# Nanobody substitutions against an ATP synthase delta/epsilon subunit domain

The target is the N-terminal domain of an ATP synthase F1 complex delta/epsilon subunit from Clostridia.

Target sequence: MANMQLTIVTPSGLEYDGEAEFVRVRATTGDVAILPKHIDYAAALGRGRAKIVADGKPREADIDGGMLIVSQDKVEILTSNFLWTE

Starting nanobody, numbered sequentially along the chain: QVQLVESGGGLVQAGGSLRLSCAASGSVFSIIAMGWYRQAPGKQRELVAAITSSGRTIYADSVKGRFTISRDNAKNTVYLQMNSLKPGDTAVYYCNLYQRRRGRIEDYWGQGTQVTVSS

The structures and the effects of the substitutions were all worked out by computation on the modelled interface; none was measured in an experiment.

## CDR2 position 56 and the CDR3 loop

Trial 1 combined R56I + N96Y. In the starting binder, the side chain of Arg56 in CDR2 hydrogen-bonded to the backbone of the target's Asp40 and lay against Asp40 and Ala42. Asn96 in CDR3 made only slight contact with the target's Met67. The pair is predicted to bind more weakly, so the starting design remained the running best. The model gave no reliable placement for the new side chains, so the loss can't be traced to either one.

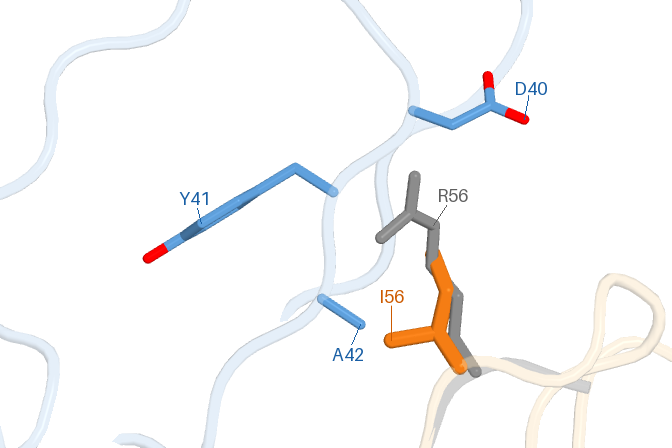
R56I beside the target's Asp40, Tyr41 and Ala42, with the old side chain in gray, the new one in orange and the target's residues in blue. These views use one predicted model apiece and draw its polar contacts as dashes; the text counts only contacts that most of the models share.

Trial 2 tested Y98F + I105M, both in CDR3. Tyr98 rested on the target's Met67 and Leu78, while Ile105 touched Thr7, Val9, Glu76 and Leu78. This version, too, is predicted to bind more weakly than the starting design, and it was dropped. Its pose was too uncertain to read contacts from, and they offer no explanation.

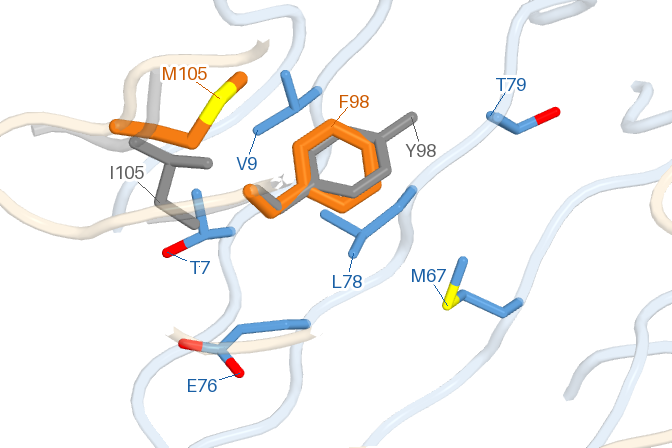
I105M and Y98F, laid onto the earlier design's pose, near the target's Thr7, Val9, Met67, Glu76, Leu78 and Thr79.

Trial 3 returned to position 56 with a different partner: R56I + I105R. The old contacts were those already described, polar and packing ones for Arg56 and mostly packing for Ile105. Here the design is predicted to bind more tightly, and both substitutions were carried forward. Ile56 lay against the target's Asp40, Tyr41 and Ala42. Arg105 formed a salt bridge with Glu76 and a hydrogen bond with Thr7, giving up Val9 and Leu78. The binder's Tyr98 moved off Met67, touching Val9 and hydrogen-bonding to Glu76. A positive charge facing Glu76 probably helped, though the share of each substitution is unknown.

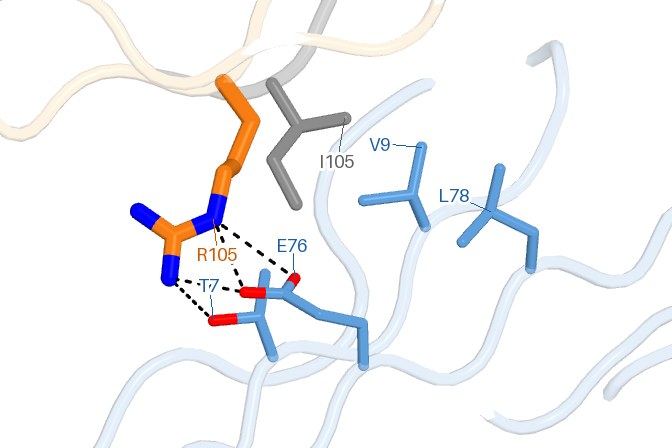
I105R near the target's Thr7, Val9, Glu76 and Leu78.

## CDR2 and its neighbors in CDR1

Trial 4 made S54G + I56F. Ser54 only grazed the target's Asp40, and Ile56 covered Asp40, Tyr41 and Ala42. Against the running best, the result is predicted to bind more weakly, and it was not kept. Phe56 reached the same three target residues, while Gly54 had no lasting contact. The contacts alone do not account for the drop.

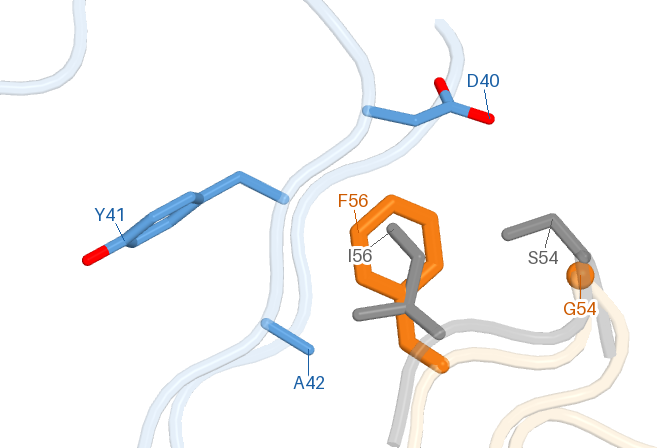
I56F and S54G near the target's Asp40, Tyr41 and Ala42.

Trial 5 changed A33I + T52I. Ala33 in CDR1 lightly touched the target's Met67 and Ile69, and Thr52 in CDR2 sat against Ile69. The pair is predicted to bind far more weakly, leaving the running best in place. No dependable pose came out. One plausible reason is crowding, since isoleucine is much bulkier than alanine, but the two substitutions were not separated.

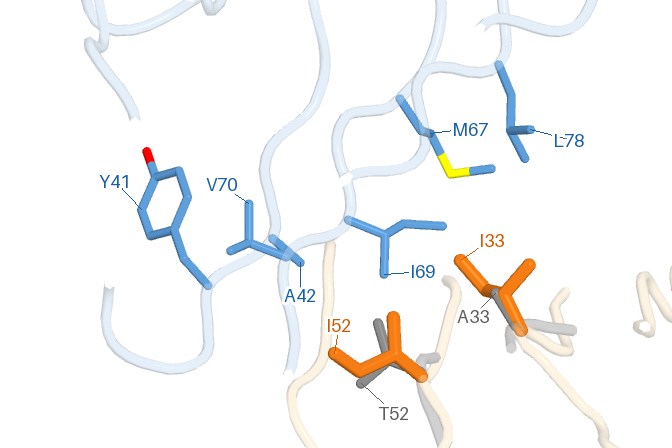
T52I and A33I near the target's Tyr41, Ala42, Met67, Ile69, Val70 and Leu78.

Trial 6 paired I56M + D107S. Ile56 still covered the target's Asp40, Tyr41 and Ala42; Asp107 in CDR3 had no lasting target contact. The new version is predicted to bind more tightly, and it became the running best. Met56 kept the same three neighbors, and Ser107 stayed clear of the target. Elsewhere, the binder's Arg105 gained Val9 and its Ile32 lost Ile69. These small shifts do not show which substitution helped, or why.

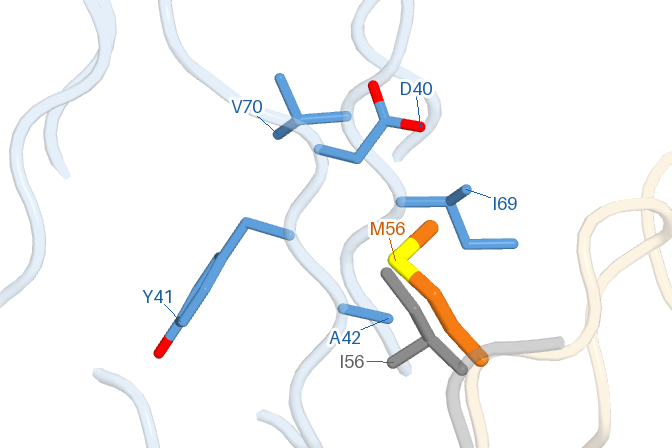
I56M near the target's Asp40, Tyr41, Ala42, Ile69 and Val70.

Trial 7 brought in A33V + A50R. Ala33 made its light contacts with the target's Met67 and Ile69, and Ala50 in CDR2 packed against Met67. The outcome was a large loss: the design is predicted to bind far more weakly and was set aside. The model found no trustworthy arrangement. Arginine is long and charged where a small alanine had faced a hydrophobic methionine, which may be part of the problem.

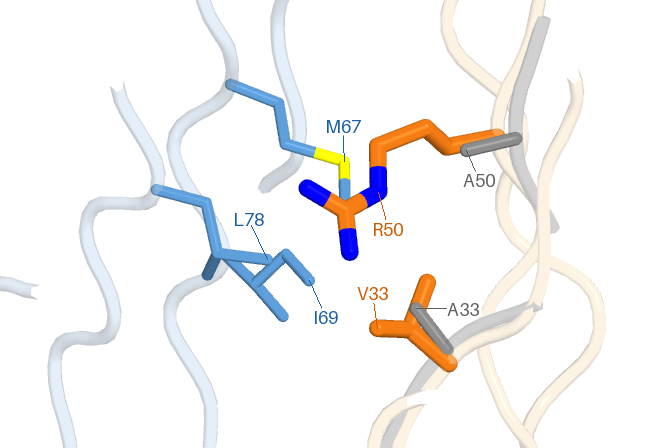
A50R and A33V, laid onto the earlier design's pose, near the target's Met67, Ile69 and Leu78.

## The Asp40 edge and the Glu76 side

Trial 8 was I32L + M56E. Ile32 in CDR1 touched the target's Glu76, and Met56 touched Asp40, Tyr41 and Ala42. With these two substitutions, the binder is predicted to bind far more weakly, so the running best stood. Leu32 kept its contact with Glu76, but Glu56 held only Ala42. Repulsion between Glu56 and the target's Asp40, both negative, is a likely contributor.

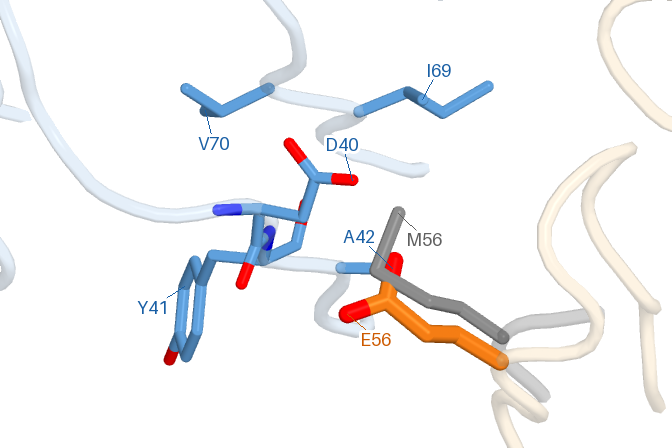
M56E near the target's Asp40, Tyr41, Ala42, Ile69 and Val70.

Trial 9 switched charges in CDR3 with R100E + R105Q. Arg100 only brushed the target's Glu76. Arg105 held Glu76 by a salt bridge, hydrogen-bonded to Thr7 and packed on Thr7 and Val9. The change is predicted to bind far more weakly, and it was rejected. Glu100 found a new salt bridge with the target's Lys74, but Gln105 merely packed on Thr7. Losing the positive charge opposite Glu76 probably cost more than the new bridge returned.

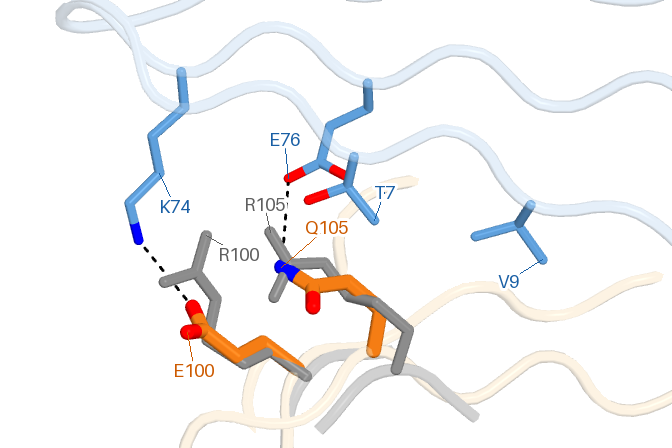
R105Q and R100E near the target's Thr7, Val9, Lys74 and Glu76.

## CDR3 positions 96 and 98

Trial 10 applied F29S + N96Y. Neither Phe29 in CDR1 nor Asn96 in CDR3 had a lasting contact with the target. Together the substitutions are predicted to bind more tightly, and both joined the running best. Tyr96 now packed on the target's Met67 and Leu78, and the binder's Tyr37 regained Met67, while Arg105 let go of Val9. Ser29 still touched nothing. The added aromatic surface over two hydrophobic residues is a reasonable explanation, although the effect of F29S was not isolated.

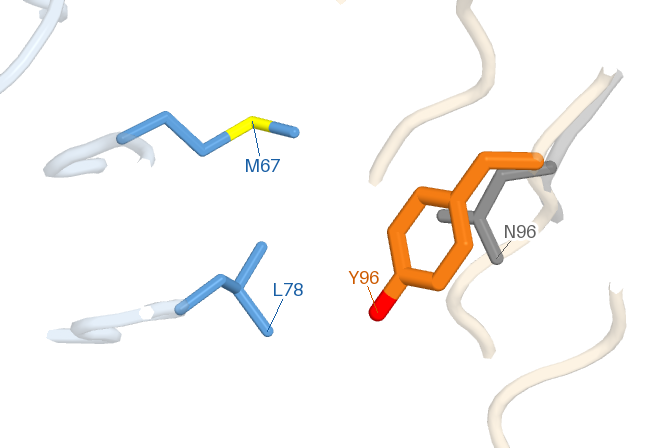
N96Y near the target's Met67 and Leu78.

Trial 11 removed two hydroxyl groups with Y96F + Y98F. Tyr96 packed on the target's Met67 and Leu78; Tyr98 packed on Val9, Glu76 and Leu78 and hydrogen-bonded to Glu76. The double substitution is predicted to bind far more weakly and went no further. Phe96 kept Met67 but lost Leu78. Phe98 kept its packing but not its hydrogen bond, a loss that likely mattered. A new salt bridge from the binder's Arg100 to Glu76 evidently did not make up for it.

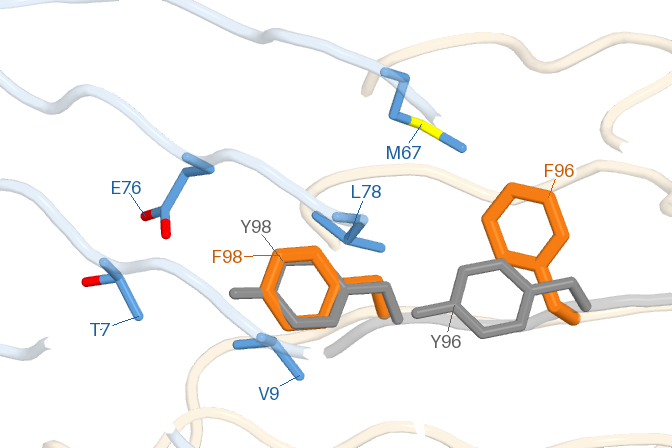
Y98F and Y96F near the target's Thr7, Val9, Met67, Glu76 and Leu78.

Trial 12 joined T52H + Y96L. Thr52 sat on the target's Ile69, and Tyr96 on Met67 and Leu78. Again the prediction was a large drop: this design is expected to bind far more weakly, and the running best was unchanged. His52 still met Ile69, but Leu96 reached only Leu78. The binder's Tyr37 also lost Met67, and Met56 lost Asp40 and Tyr41. Leucine's smaller, non-aromatic side chain may cover this patch less well.

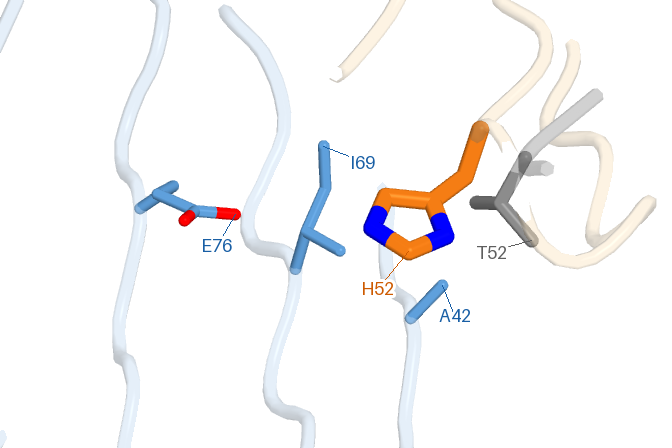
T52H near the target's Ala42, Ile69 and Glu76.

## CDR2 position 58 and the CDR3 contacts

Trial 13 tried I58W + Y59H. Ile58 packed on the target's Ala42, Ala43, Ala44 and Met67, and Tyr59 grazed Ala44. The binder is predicted to bind far more weakly with this pair, which was discarded. The whole pose shifted. Trp58 packed on Ala44, Gly65, Gly66 and Met67, and its side chain hydrogen-bonded to the backbone of Leu45; His59 made no lasting contact. Tyr37 and Leu47 of the binder both lost Met67. Tryptophan is probably too large for the place isoleucine had filled.

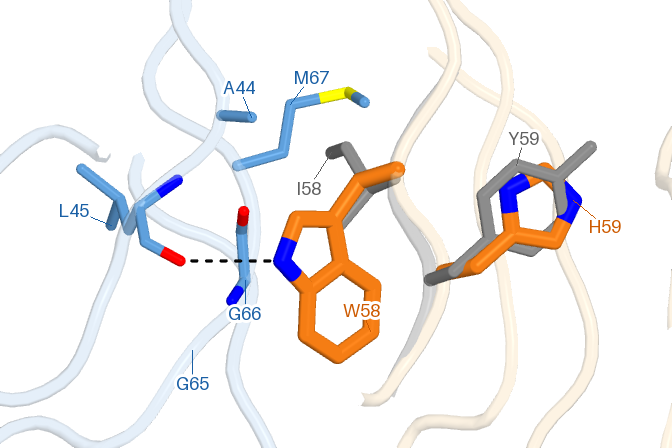
I58W and Y59H, with the old binder laid onto the new pose, near the target's Ala44, Leu45, Gly65, Gly66 and Met67.

Trial 14 introduced M56K + Y98H. Met56 covered the target's Asp40, Tyr41 and Ala42, while Tyr98 packed on Val9, Glu76 and Leu78 and hydrogen-bonded to Glu76. Compared with the running best, it is predicted to bind far more weakly, and neither substitution was retained. With no reliable pose, the contacts cannot say which one did the damage.

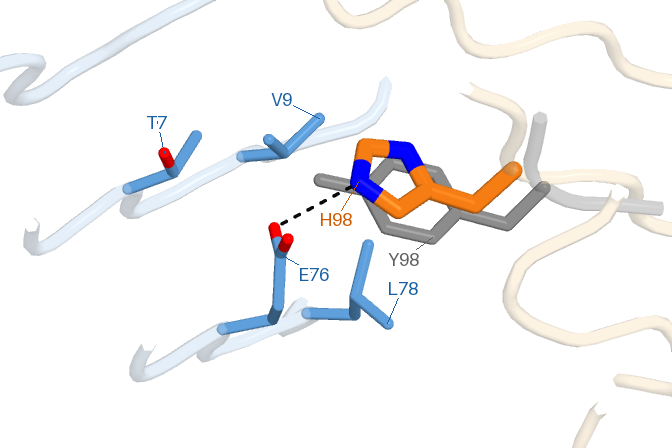
Y98H near the target's Thr7, Val9, Glu76 and Leu78.

Trial 15 made S53I + R105I. Ser53 in CDR2 had no lasting target contact, whereas Arg105 packed on and hydrogen-bonded to the target's Thr7 and held Glu76 by a salt bridge. The design is predicted to bind far more weakly, so Arg105 and Ser53 stayed. The pose was unreliable, but isoleucine cannot form a salt bridge with Glu76, which may explain part of the loss.

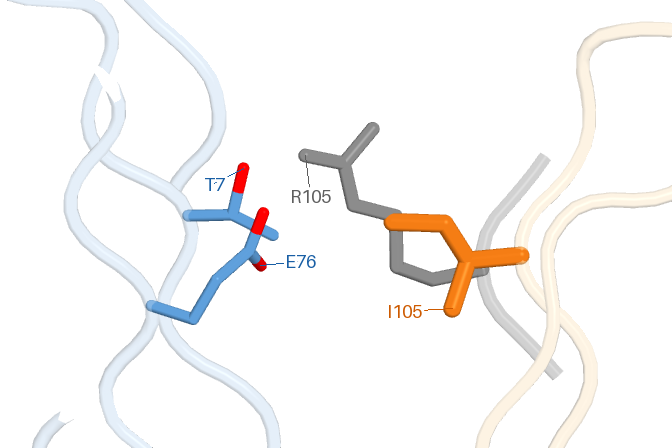
R105I, laid onto the earlier design's pose, near the target's Thr7 and Glu76.

Trial 16 combined M56I + Y98R. The old residues were Met56, over the target's Asp40, Tyr41 and Ala42, and Tyr98, with its packing and hydrogen bond at Glu76. This combination is also predicted to bind far more weakly, and it was not adopted. Ile56 kept all three contacts. Arg98 made a salt bridge with Glu76 and packed on Leu78, but lost Val9. The lost aromatic packing may outweigh the extra charge pairing, as Arg105 already served Glu76.

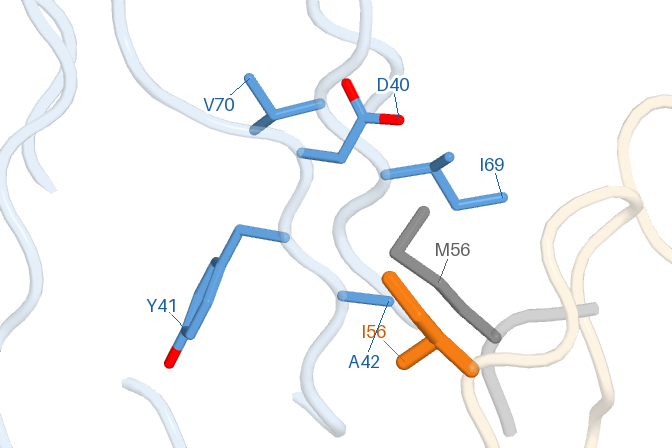
M56I near the target's Asp40, Tyr41, Ala42, Ile69 and Val70.

Trial 17 placed polar side chains with I58E + Y96Q. Ile58 packed on the target's Ala42, Ala43, Ala44 and Met67, and Tyr96 on Met67 and Leu78. The prediction is for far weaker binding, and the running best held. No pose could be trusted. A charged glutamate is a poor match for alanines and a methionine, a likely factor here.

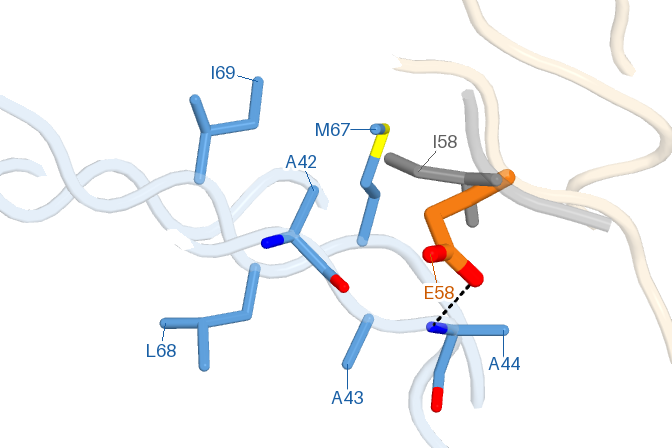
I58E near the target's Ala42, Ala43, Ala44, Met67, Leu68 and Ile69.

Trial 18 changed Y98V + R105Y. Tyr98 and Arg105 both engaged the target's Glu76, the first by a hydrogen bond and the second by a salt bridge. Replacing them together is predicted to bind far more weakly, and the pair was turned down. The pose was again unreliable. Neither new side chain carries a positive charge to pair with Glu76, which probably hurt.

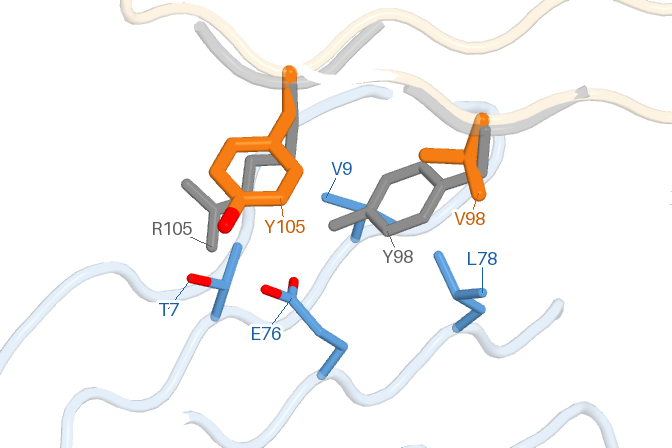
R105Y and Y98V, laid onto the earlier design's pose, near the target's Thr7, Val9, Glu76 and Leu78.

## The overall best and what this target wants

The overall best is the design from trial 10, which carries F29S, R56M, N96Y, I105R and D107S relative to the start. It is predicted to bind far more tightly than the starting nanobody, with a confidently modelled interface.

Final sequence: QVQLVESGGGLVQAGGSLRLSCAASGSVSSIIAMGWYRQAPGKQRELVAAITSSGMTIYADSVKGRFTISRDNAKNTVYLQMNSLKPGDTAVYYCYLYQRRRGRRESYWGQGTQVTVSS

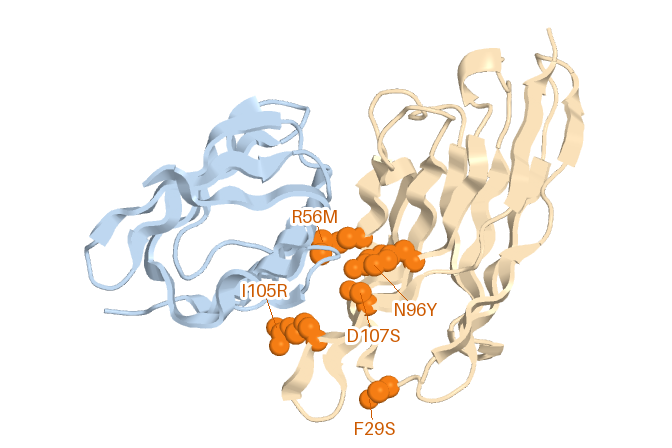
The whole final complex, with the target in pale blue, the binder in pale orange and the side chains that differ from the start as orange spheres.

The predictions favor a binder that covers the target's hydrophobic patch and also answers Glu76. Every trial changed two residues, so these lessons concern combinations more than single substitutions.

At position 105, they favor arginine, which pairs with Glu76 and Thr7; designs with isoleucine, methionine, glutamine or tyrosine there all fared worse. At 98, tyrosine supplies both packing and a hydrogen bond to Glu76, and phenylalanine, histidine, arginine and valine each appeared in weaker designs. At 96, tyrosine suits Met67 and Leu78, although N96Y did not help in its first pairing.

At 58, isoleucine fits the alanines and Met67, where tryptophan and glutamate came with large losses. Position 56 favors an uncharged, flexible or branched hydrophobic side chain beside Asp40, Tyr41 and Ala42. Methionine is in the best design, but its edge over isoleucine is unproven, and glutamate looks especially unsuitable.

Around Met67 and Ile69, it seems wise to keep Ala33 and Ala50 small and to leave Thr52 alone. Positions 29 and 107 never touched the target steadily, so any benefit from changing them remains unexplained.